# Fitting a nanobody to a DUF3126 protein

A surface that mixes oily and charged side chains poses a double problem: a binder must cover the nonpolar groups while offering partners to any charges it takes out of water. The target here, a DUF3126 domain-containing protein from Hyphomicrobiales, presented such a surface across its helices, strands and loops.

Target sequence: MTHELYRVIRLLERERIHYRLDRHRDDSIMVTATLVGERIEIDVFEDGHIEYSRFRGSEDVEDDVALLEALFREEGKE

Starting nanobody (VHH) sequence: EVKLVESGGGLVQPGGSLRLSCAASGFTYSTLFMGWYRQTPGKQRDLVADIFLNGATNYGDSVKGRFTISRDNTKNTVYLQMNSLKPEDTAVYYCARDVLGGGALRTYWGQGTQVTVSS

Here is the predicted structure of the unmutated complex.
């Protein structure tokens, strides 16, 4: 049985998403995934449950949002 | 080929309940989040609730304790149970699917379903 932490990081690696692992609590590991226009903090607990927060928006992210919209218009009129 | 179809909206009195459904088809890429957003005229779409790939959930502050998001993986369907509805919940509700690709999440949207809470 694969712990949920490994399922999360394998998904991120398969999709080539940059991530970092940090330990701030004795019962969890935080996976921080950095995406275009969004950062996701995923706390993976020892029992396998997950809590997460999604972060979008800063002065730099305003430029990233415009870039993201342009990117999807050009590539992904799928 | 990718399609999201919402249903279950309508008119309801304050204090009432509705259950929204969103059936998905044609998705072949990894979905990181499924969720519900709502929008009133002239405003941005606000997060109501989403589900992470392992089933963990997150809610907007104004709906915590009143709304419950759930899914049926066998039917590729996500639900929003809305209880104790208030006039402030009146909006077009959109289901959303956030799909990983190219270092980004791409959000696919349904057409929306109107929810109106009024006497």
């Amino acid at each position: 049985m694969t712990h949920e932490l490994y399922r999360v990081i394998r998904l991120l690696e398969r999709e080539r998403i940059h991530y970092r692992l940090d330990r701030h609590r004795d019962d969890s590991i935080m996976v921080t995934a950095t995406l275009v226009g969004e950062r996701i903090e995923i706390d993976v607990f020892e029992d396998g449950h997950i809590e997460y927060s999604r972060f979008r928006g800063s002065e730099d992210v305003e430029d990233d949002v415009a870039l993201l919209e342009a990117l999807f218009r050009e590539e992904g009129k799928e | 080929e990718v399609k999201l179809v919402e249903s279950g909206g309508g008119l309801v009195q304050p204090g009432g309940s509705l259950r929204l459904s969103c059936a998905a088809s044609g998705f072949t890429y990894s979905t990181l989040f499924m969720g519900w957003y709502r929008q009133t005229p002239g405003k941005q779409r606000d997060l109501v609730a989403d589900i992470f790939l392992n089933g963990a959930t997150n809610y907007g502050d104004s709906v915590k304790g009143r709304f419950t998001i759930s899914r049926d993986n066998t039917k590729n369907t996500v639900y929003l149970q809305m209880n104790s509805l208030k006039p402030e919940d009146t909006a077009v509700y959109y289901c959303a699917r956030d799909v990983l690709g190219g270092g980004a999440l791409r959000t696919y949207w349904g057409q929306g379903t109107q929810v109106t809470v009024s006497s």

All structures and binding effects described here were computed, not measured. Numbering is sequential along each chain and follows no antibody scheme. A script chose the mutations and applied each set to the working design, meaning the best one so far. The nanobody's binding loops are called CDR1, CDR2 and CDR3.

## 1. Phe52Tyr

Consider Phe52Tyr, at a CDR2 ring that lay against target Val8, Ile42, Ile50 and Tyr52. Relative to the starting design, predicted affinity was sharply lowered. No reliable binding geometry emerged, but burying the added hydroxyl among mostly nonpolar neighbours was probably costly.

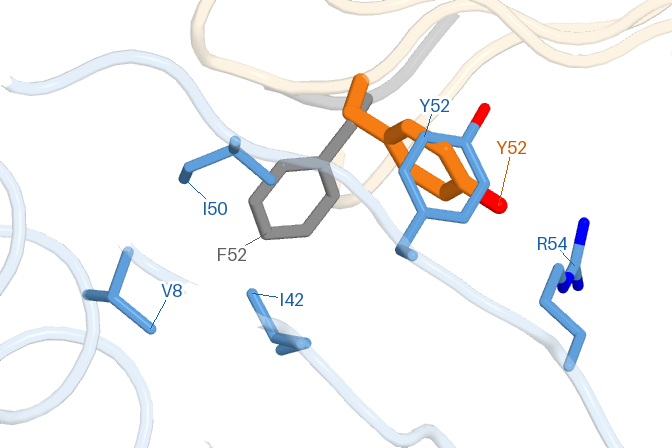
Phe52Tyr is overlaid on the earlier pose near target Val8, Ile42, Ile50 and Tyr52, with the old side chain gray, the new orange and target residues blue. These views use one predicted model apiece and draw its polar contacts as dashes; the text counts only contacts that most of the models share.

## 2. Phe33Glu, Gly101Tyr and Gly103Pro

Binder Phe33 covered target Ile40, Tyr52 and Arg54. In CDR3, Gly101 grazed target Glu15, and Gly103 hydrogen-bonded to target Val36, backbone to backbone. The predicted outcome was a large loss, with no dependable pose. Glutamate may have suited the aromatic position poorly, and proline restricts the backbone, but neither mutation was tested alone.

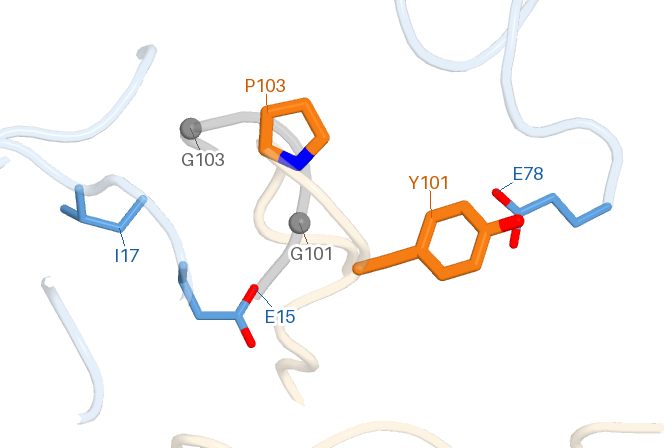
Gly103Pro and Gly101Tyr are overlaid near target Glu15, Ile17 and Glu78.

## 3. Asp50Met

Asp50 in CDR2 hydrogen-bonded to target Tyr52 and formed a salt bridge with target Arg54. Asp50Met was predicted to weaken binding greatly. The complex could not be modelled with confidence, plausibly because methionine supplied neither the charge nor the hydrogen bonding of a carboxylate.

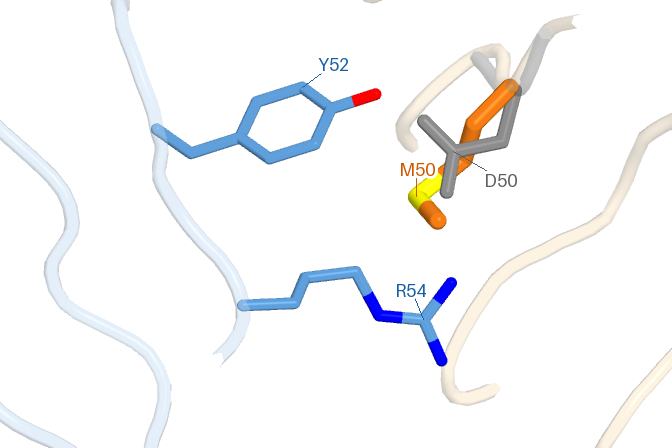
Asp50Met is overlaid near target Tyr52 and Arg54.

## 4. Ser30Gly, Asp98Ser and Leu100Tyr

On the binder, Ser30 hydrogen-bonded to target Arg14, Asp98 paired with target Arg54, and Leu100 touched target Leu11, Glu15 and Ile17. The variant was predicted to engage less strongly than the working design. Its placement was uncertain, and removing a salt bridge was only one possible cause.

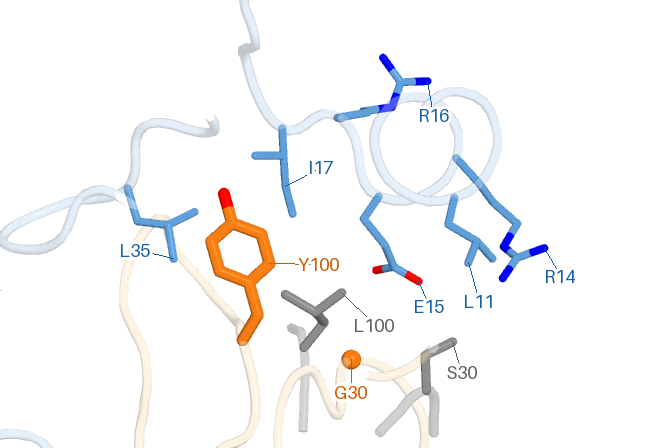
Leu100Tyr and Ser30Gly appear with target Leu11, Arg14, Glu15 and Ile17.

## 5. Asn58Gln, Gly101Arg and Arg106Leu

Binder Asn58 rested on target Tyr52, while in CDR3 Gly101 grazed target Glu15 and Arg106 had no stable partner. This form performed better than the working design in the predictions and replaced it.

The pose shifted. Gln58 still met target Tyr52, Arg101 and Leu106 both reached target Phe72, and Arg101 formed a salt bridge with target Glu75. Engaging this helix may have outweighed the contacts that binder Phe52 lost with target Val8 and Ile50.

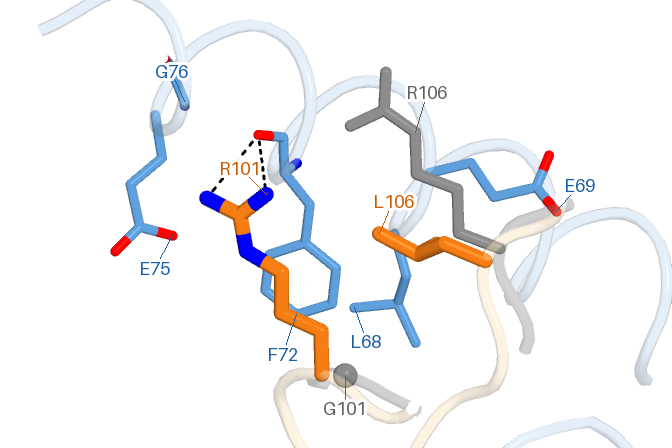
Gly101Arg and Arg106Leu appear in the new pose with target Phe72 and Glu75.

## 6. Ser30Tyr and Gly103Val

Consider Ser30Tyr and Gly103Val, at residues that now hydrogen-bonded to target Glu15 and Val36, respectively. Predicted affinity was lowered. Tyr30 touched Glu15 without the hydrogen bond. Val103 kept its backbone bond and leaned on Val36, while binder Ala104 lost that contact. Either exchange could have been responsible.

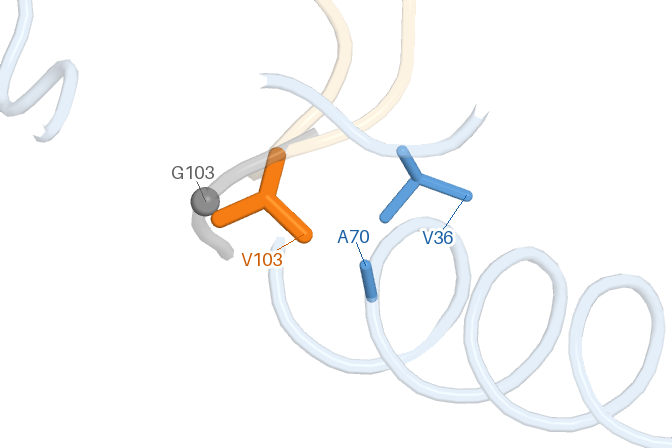
Gly103Val appears with target Val36 and Ala70.

## 7. Phe33Glu and Gly103Ile

These mutations replaced the CDR1 ring over target Ile40, Tyr52 and Arg54 and the glycine bonded to target Val36. The computed outcome was a large loss, and no convincing pose remained. Both designs carrying Phe33Glu had now fared badly, suggesting, without proving, that the ring mattered.

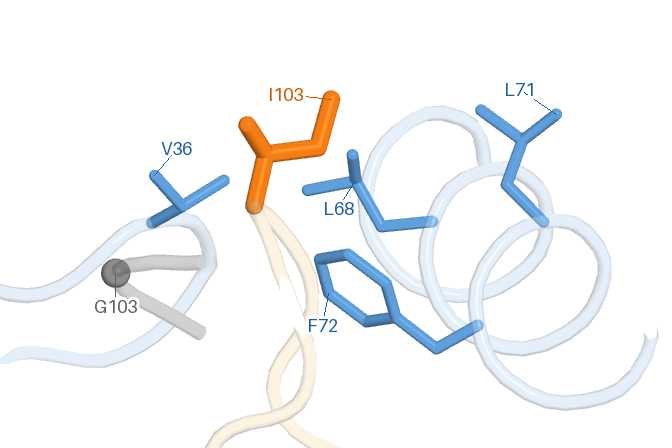
Gly103Ile is overlaid near target Val36, Leu68, Leu71 and Phe72.

## 8. Asp50Phe, Leu105Met and Thr107Glu

Binder Asp50 held target Tyr52 and Arg54, Leu105 met target Leu35, and Thr107 brushed target Arg56. The mutations were predicted to weaken binding severely, leaving the pose unresolved. Losing the Asp50 carboxylate could have sufficed, judging from design 3.

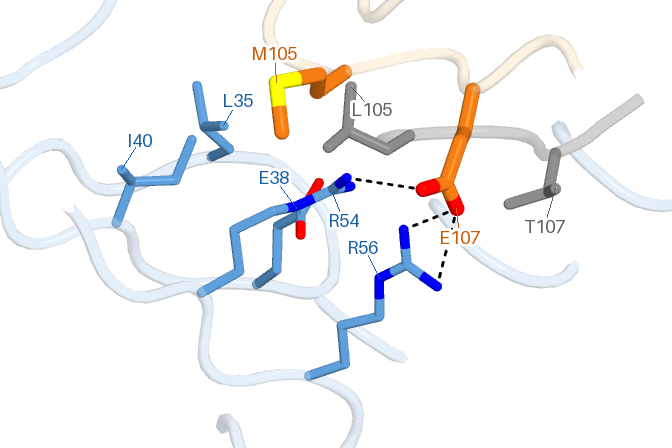
Leu105Met and Thr107Glu appear with target Leu35, Glu38 and Arg56.

## 9. Thr107Asn

Thr107, late in CDR3, only brushed target Arg56. The Thr107Asn variant was predicted to engage about as strongly as the working design and was not kept. Asn107 made similarly faint contact with target Glu69, so neither side chain seemed to contribute much.

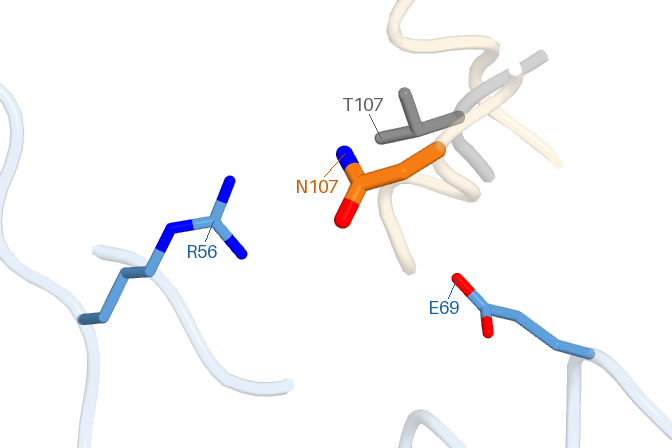
Thr107Asn appears with target Arg56 and Glu69.

## 10. Gln58Asn and Leu106Tyr

Binder Gln58 lay against target Tyr52, and Leu106 against target Phe72. This form performed worse than the working design in the computation. Asn58 kept its contact, but Tyr106 met target Leu68 instead, and binder Leu32 left target Ile17. These rearrangements may have contributed, though the cost could not be assigned to either mutation.

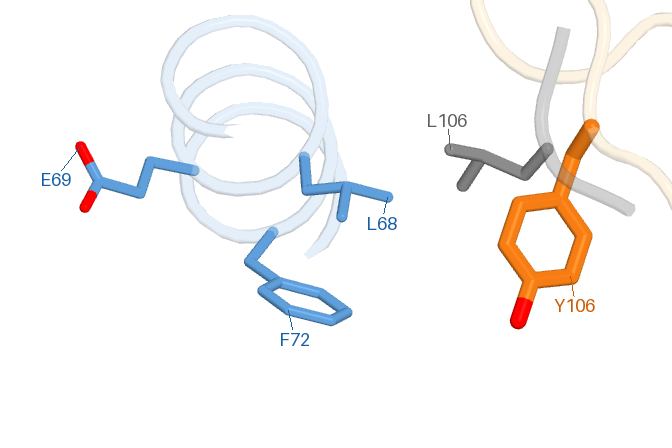
Leu106Tyr appears with target Leu68, Glu69 and Phe72.

## 11. Asn54Ala

Consider Asn54Ala, which removed a CDR2 amide that hydrogen-bonded to target Glu4. Predicted affinity was raised, and the mutation was carried forward. The Ala54 backbone bonded to target Arg7, and binder Thr107 gained a backbone bond to target Arg73. An exposed hydrogen bond often earns little because water competes for it, and the smaller residue perhaps let the loop settle better.

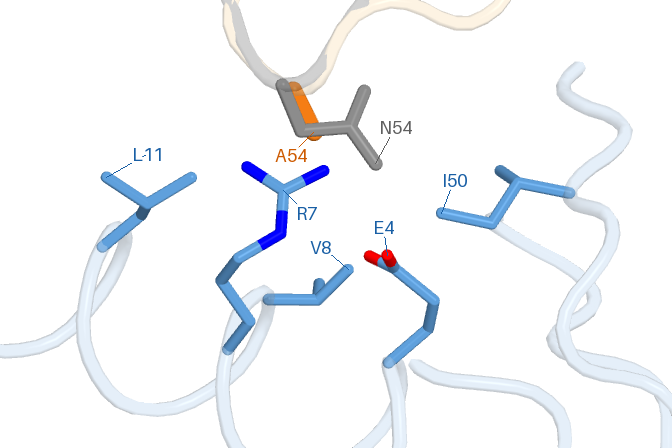
Asn54Ala appears with target Glu4, Arg7 and Ile50.

## 12. Ser30His, Ala54Trp and Asp98His

Binder Ser30, Ala54 and Asp98 made polar contacts with target Glu15, Arg7 and Arg54, respectively. The predicted outcome was a large loss, without a trustworthy pose. Tryptophan may have crowded the target's first helix, and the mostly neutral histidine was unlikely to preserve Asp98's salt bridge.

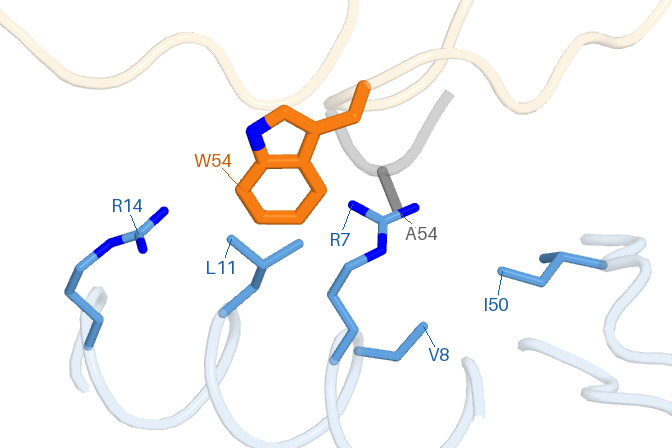
Ala54Trp is overlaid near target Arg7, Val8, Leu11 and Ile50.

## 13. Asp50Arg, Asp98Glu and Gly102His

Both binder aspartates paired with target Arg54, while Gly102 skimmed target Val36 and Phe72. The mutations were predicted to weaken binding greatly.

In a shifted pose, Glu98 kept its salt bridge and His102 reached target Phe72 and Glu75. However, Arg50 merely touched target Tyr52, and binder Phe33 left target Ile40 and Arg54. Reversing a charge beside that arginine probably outweighed the new contacts.

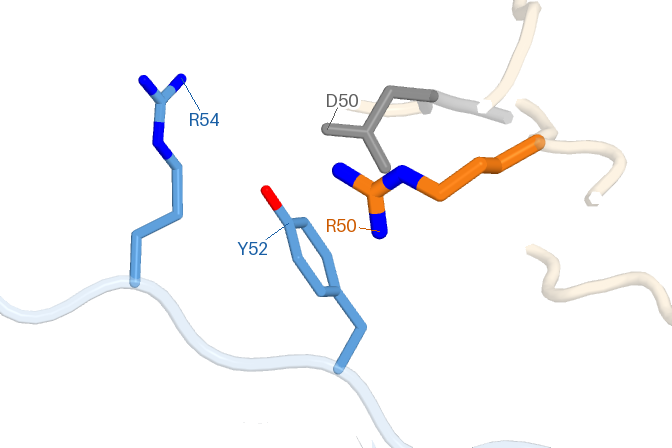
Asp50Arg appears with target Tyr52 and Arg54.

## 14. Leu106Tyr

Binder Leu106 now lay against target Glu69 and Phe72. The Leu106Tyr variant was predicted to engage about as strongly as the working design and was set aside. Tyr106 found no lasting partner, and binder Arg101 lost target Phe72 and Glu75. The contacts did not explain why these losses cost so little.

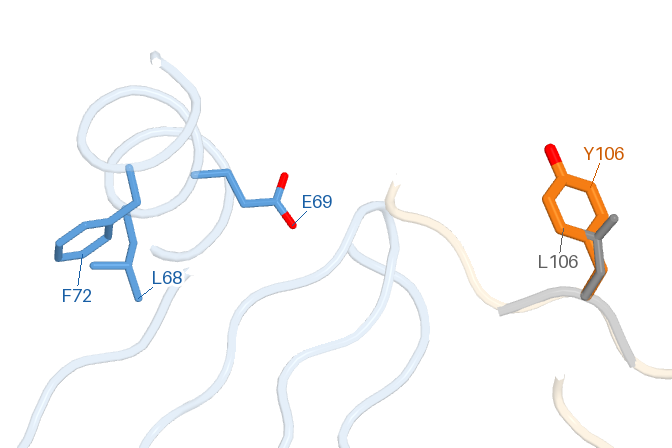
Leu106Tyr is shown beside target Leu68, Glu69 and Phe72.

## 15. Gly55Asp

Gly55 in CDR2 had no consistent contact with the target. The Gly55Asp form performed better in the predictions and became the working design.

Asp55 had no such contact either, but binder Phe52 regained target Ile50, and Ala54 settled against target Glu4 and Ile50. Contacts with target Arg7, Ile17 and Glu75 were lost at binder positions 54, 32 and 101. Replacing a flexible glycine may have helped indirectly by shaping the loop.

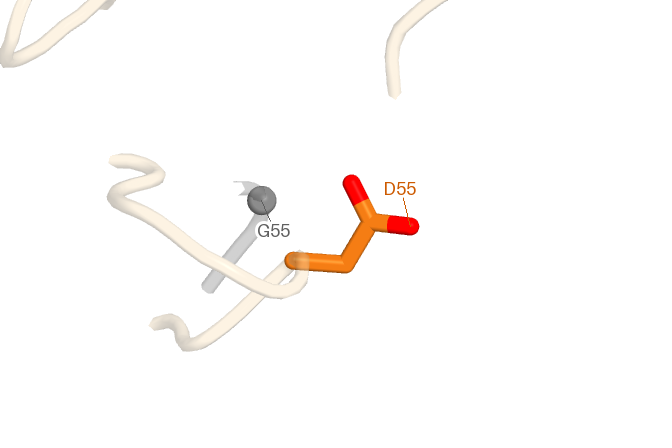
Gly55Asp appears with no target residue close enough to draw.

## 16. Met34Glu and Gln58Asn

Consider Met34Glu, at a CDR1 residue without a regular target partner, together with Gln58Asn, at one that touched target Tyr52 and bonded to it through the binder backbone. Predicted affinity was raised, and both mutations were kept.

Glu34 remained out of contact, while Asn58 added a hydrogen bond to the backbone of target Tyr52. That bond may have helped, but the same reversion had not formed it in design 10, and an indirect effect of Glu34 remained possible.

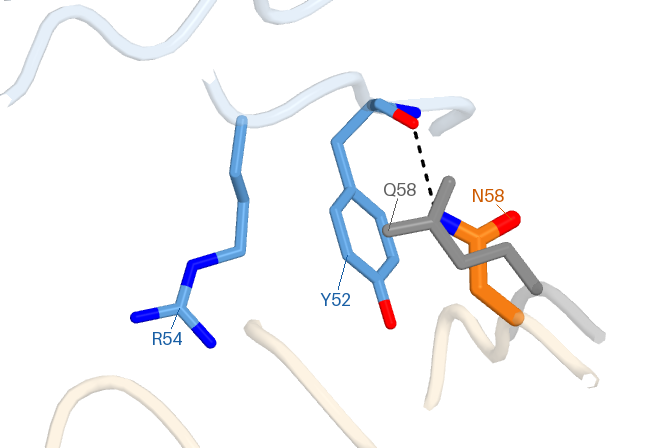
Gln58Asn appears with target Tyr52 and Arg54.

## 17. Leu32Pro, Phe52Met and Gly102Ala

Binder Phe52 sat against target Ile42, Ile50 and Tyr52. Leu32 grazed target Leu11 and Ile40, and Gly102 target Val36 and Phe72. The computed outcome was a large loss. Met52 lost Ile50, Pro32 had no stable partner, and Ala102 stayed marginal. Methionine may have filled the ring's space poorly, although either loop mutation could also have hurt.

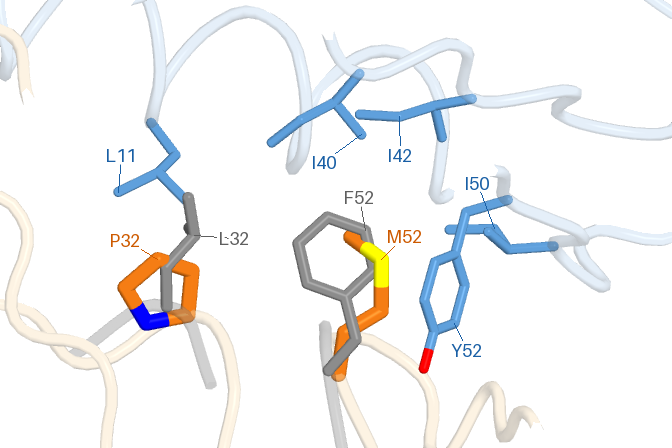
Phe52Met and Leu32Pro appear with target Leu11, Ile42, Ile50 and Tyr52.

## 18. Ala56Phe and Gly102Leu

Binder Ala56 nestled against target Ile50 and Tyr52, while Gly102 skimmed target Val36 and Phe72. The pair was predicted to weaken binding sharply. Phe56 reached target Glu4, Leu102 found no partner, and binder Asp55 paired with target Arg7, but Asp50 lost its salt bridge to target Arg54. The larger ring may have displaced CDR2.

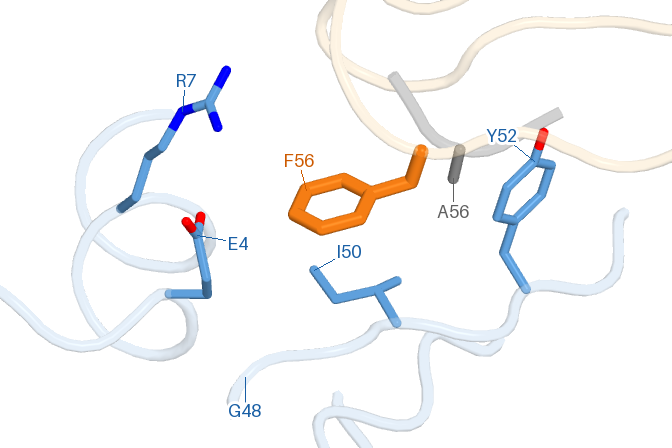
Ala56Phe appears with target Glu4, Arg7, Ile50 and Tyr52.

## 19. Arg101Met and Gly103Arg

Binder Arg101 touched target Phe72 and bonded to its backbone, while Gly103 bonded to target Val36. The variant was predicted to engage about as strongly as the working design and was not adopted. Met101 made only faint contact, whereas Arg103 kept the backbone bond and reached target Arg16 and His18. Gain and loss may have cancelled.

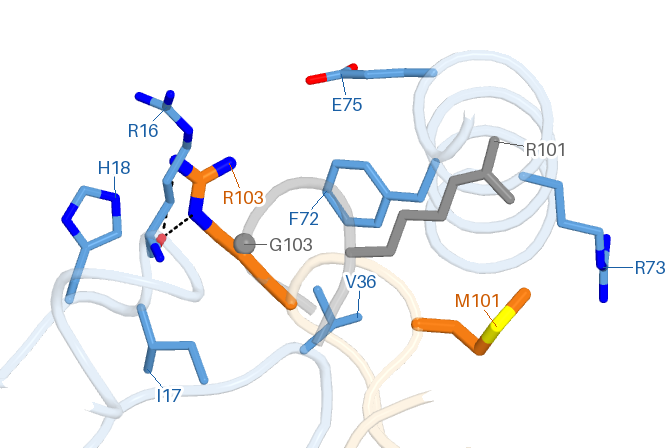
Gly103Arg and Arg101Met appear with target Arg16, His18, Val36 and Phe72.

## What the predictions favored

Design 16 was the best overall and was predicted to bind far better than the start. It carried Met34Glu, Asn54Ala, Gly55Asp, Gly101Arg and Arg106Leu, with position 58 restored to asparagine.

Final sequence: EVKLVESGGGLVQPGGSLRLSCAASGFTYSTLFEGWYRQTPGKQRDLVADIFLADATNYGDSVKGRFTISRDNTKNTVYLQMNSLKPEDTAVYYCARDVLRGGALLTYWGQGTQVTVSS

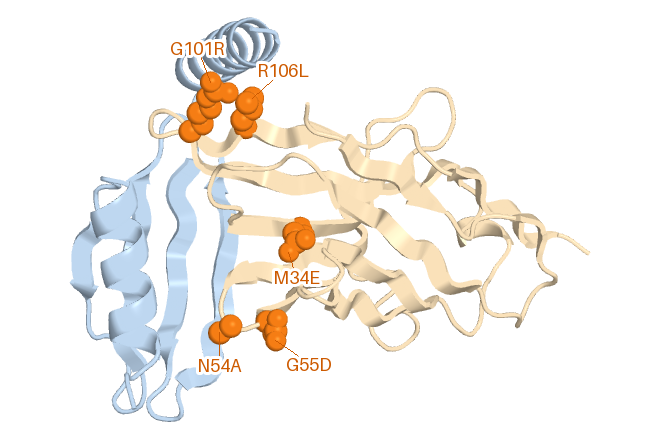
The final complex shows the target pale blue, the binder pale orange and side chains differing from the start as orange spheres.

The predictions favored a binder centred on the target's strands. Binder Asp50 and Asp98 supplied carboxylates for target Arg54, Phe33 and Phe52 laid nonpolar rings over target Ile40, Ile42, Ile50 and Tyr52, and Asn58 offered an amide to that tyrosine's backbone. Among these, single mutations supported Asp50 and Phe52 most directly. Nearby, the favored CDR2 had small residues at 54 and 56 and aspartate at 55.

In CDR3, leucines at 100 and 105 covered target Leu35, and the backbone at 103 bonded to target Val36. Binder Arg101 and Leu106 reached target Phe72, though each was replaced in one design without a clear predicted cost.

The predictions disfavored losing the acid at binder position 50 or adding a hydroxyl at 52. Less certainly, because those mutations came in groups, they argued against a charge at 33, losing the acid at 98, bulky rings at 54 or 56, and replacing Gly102.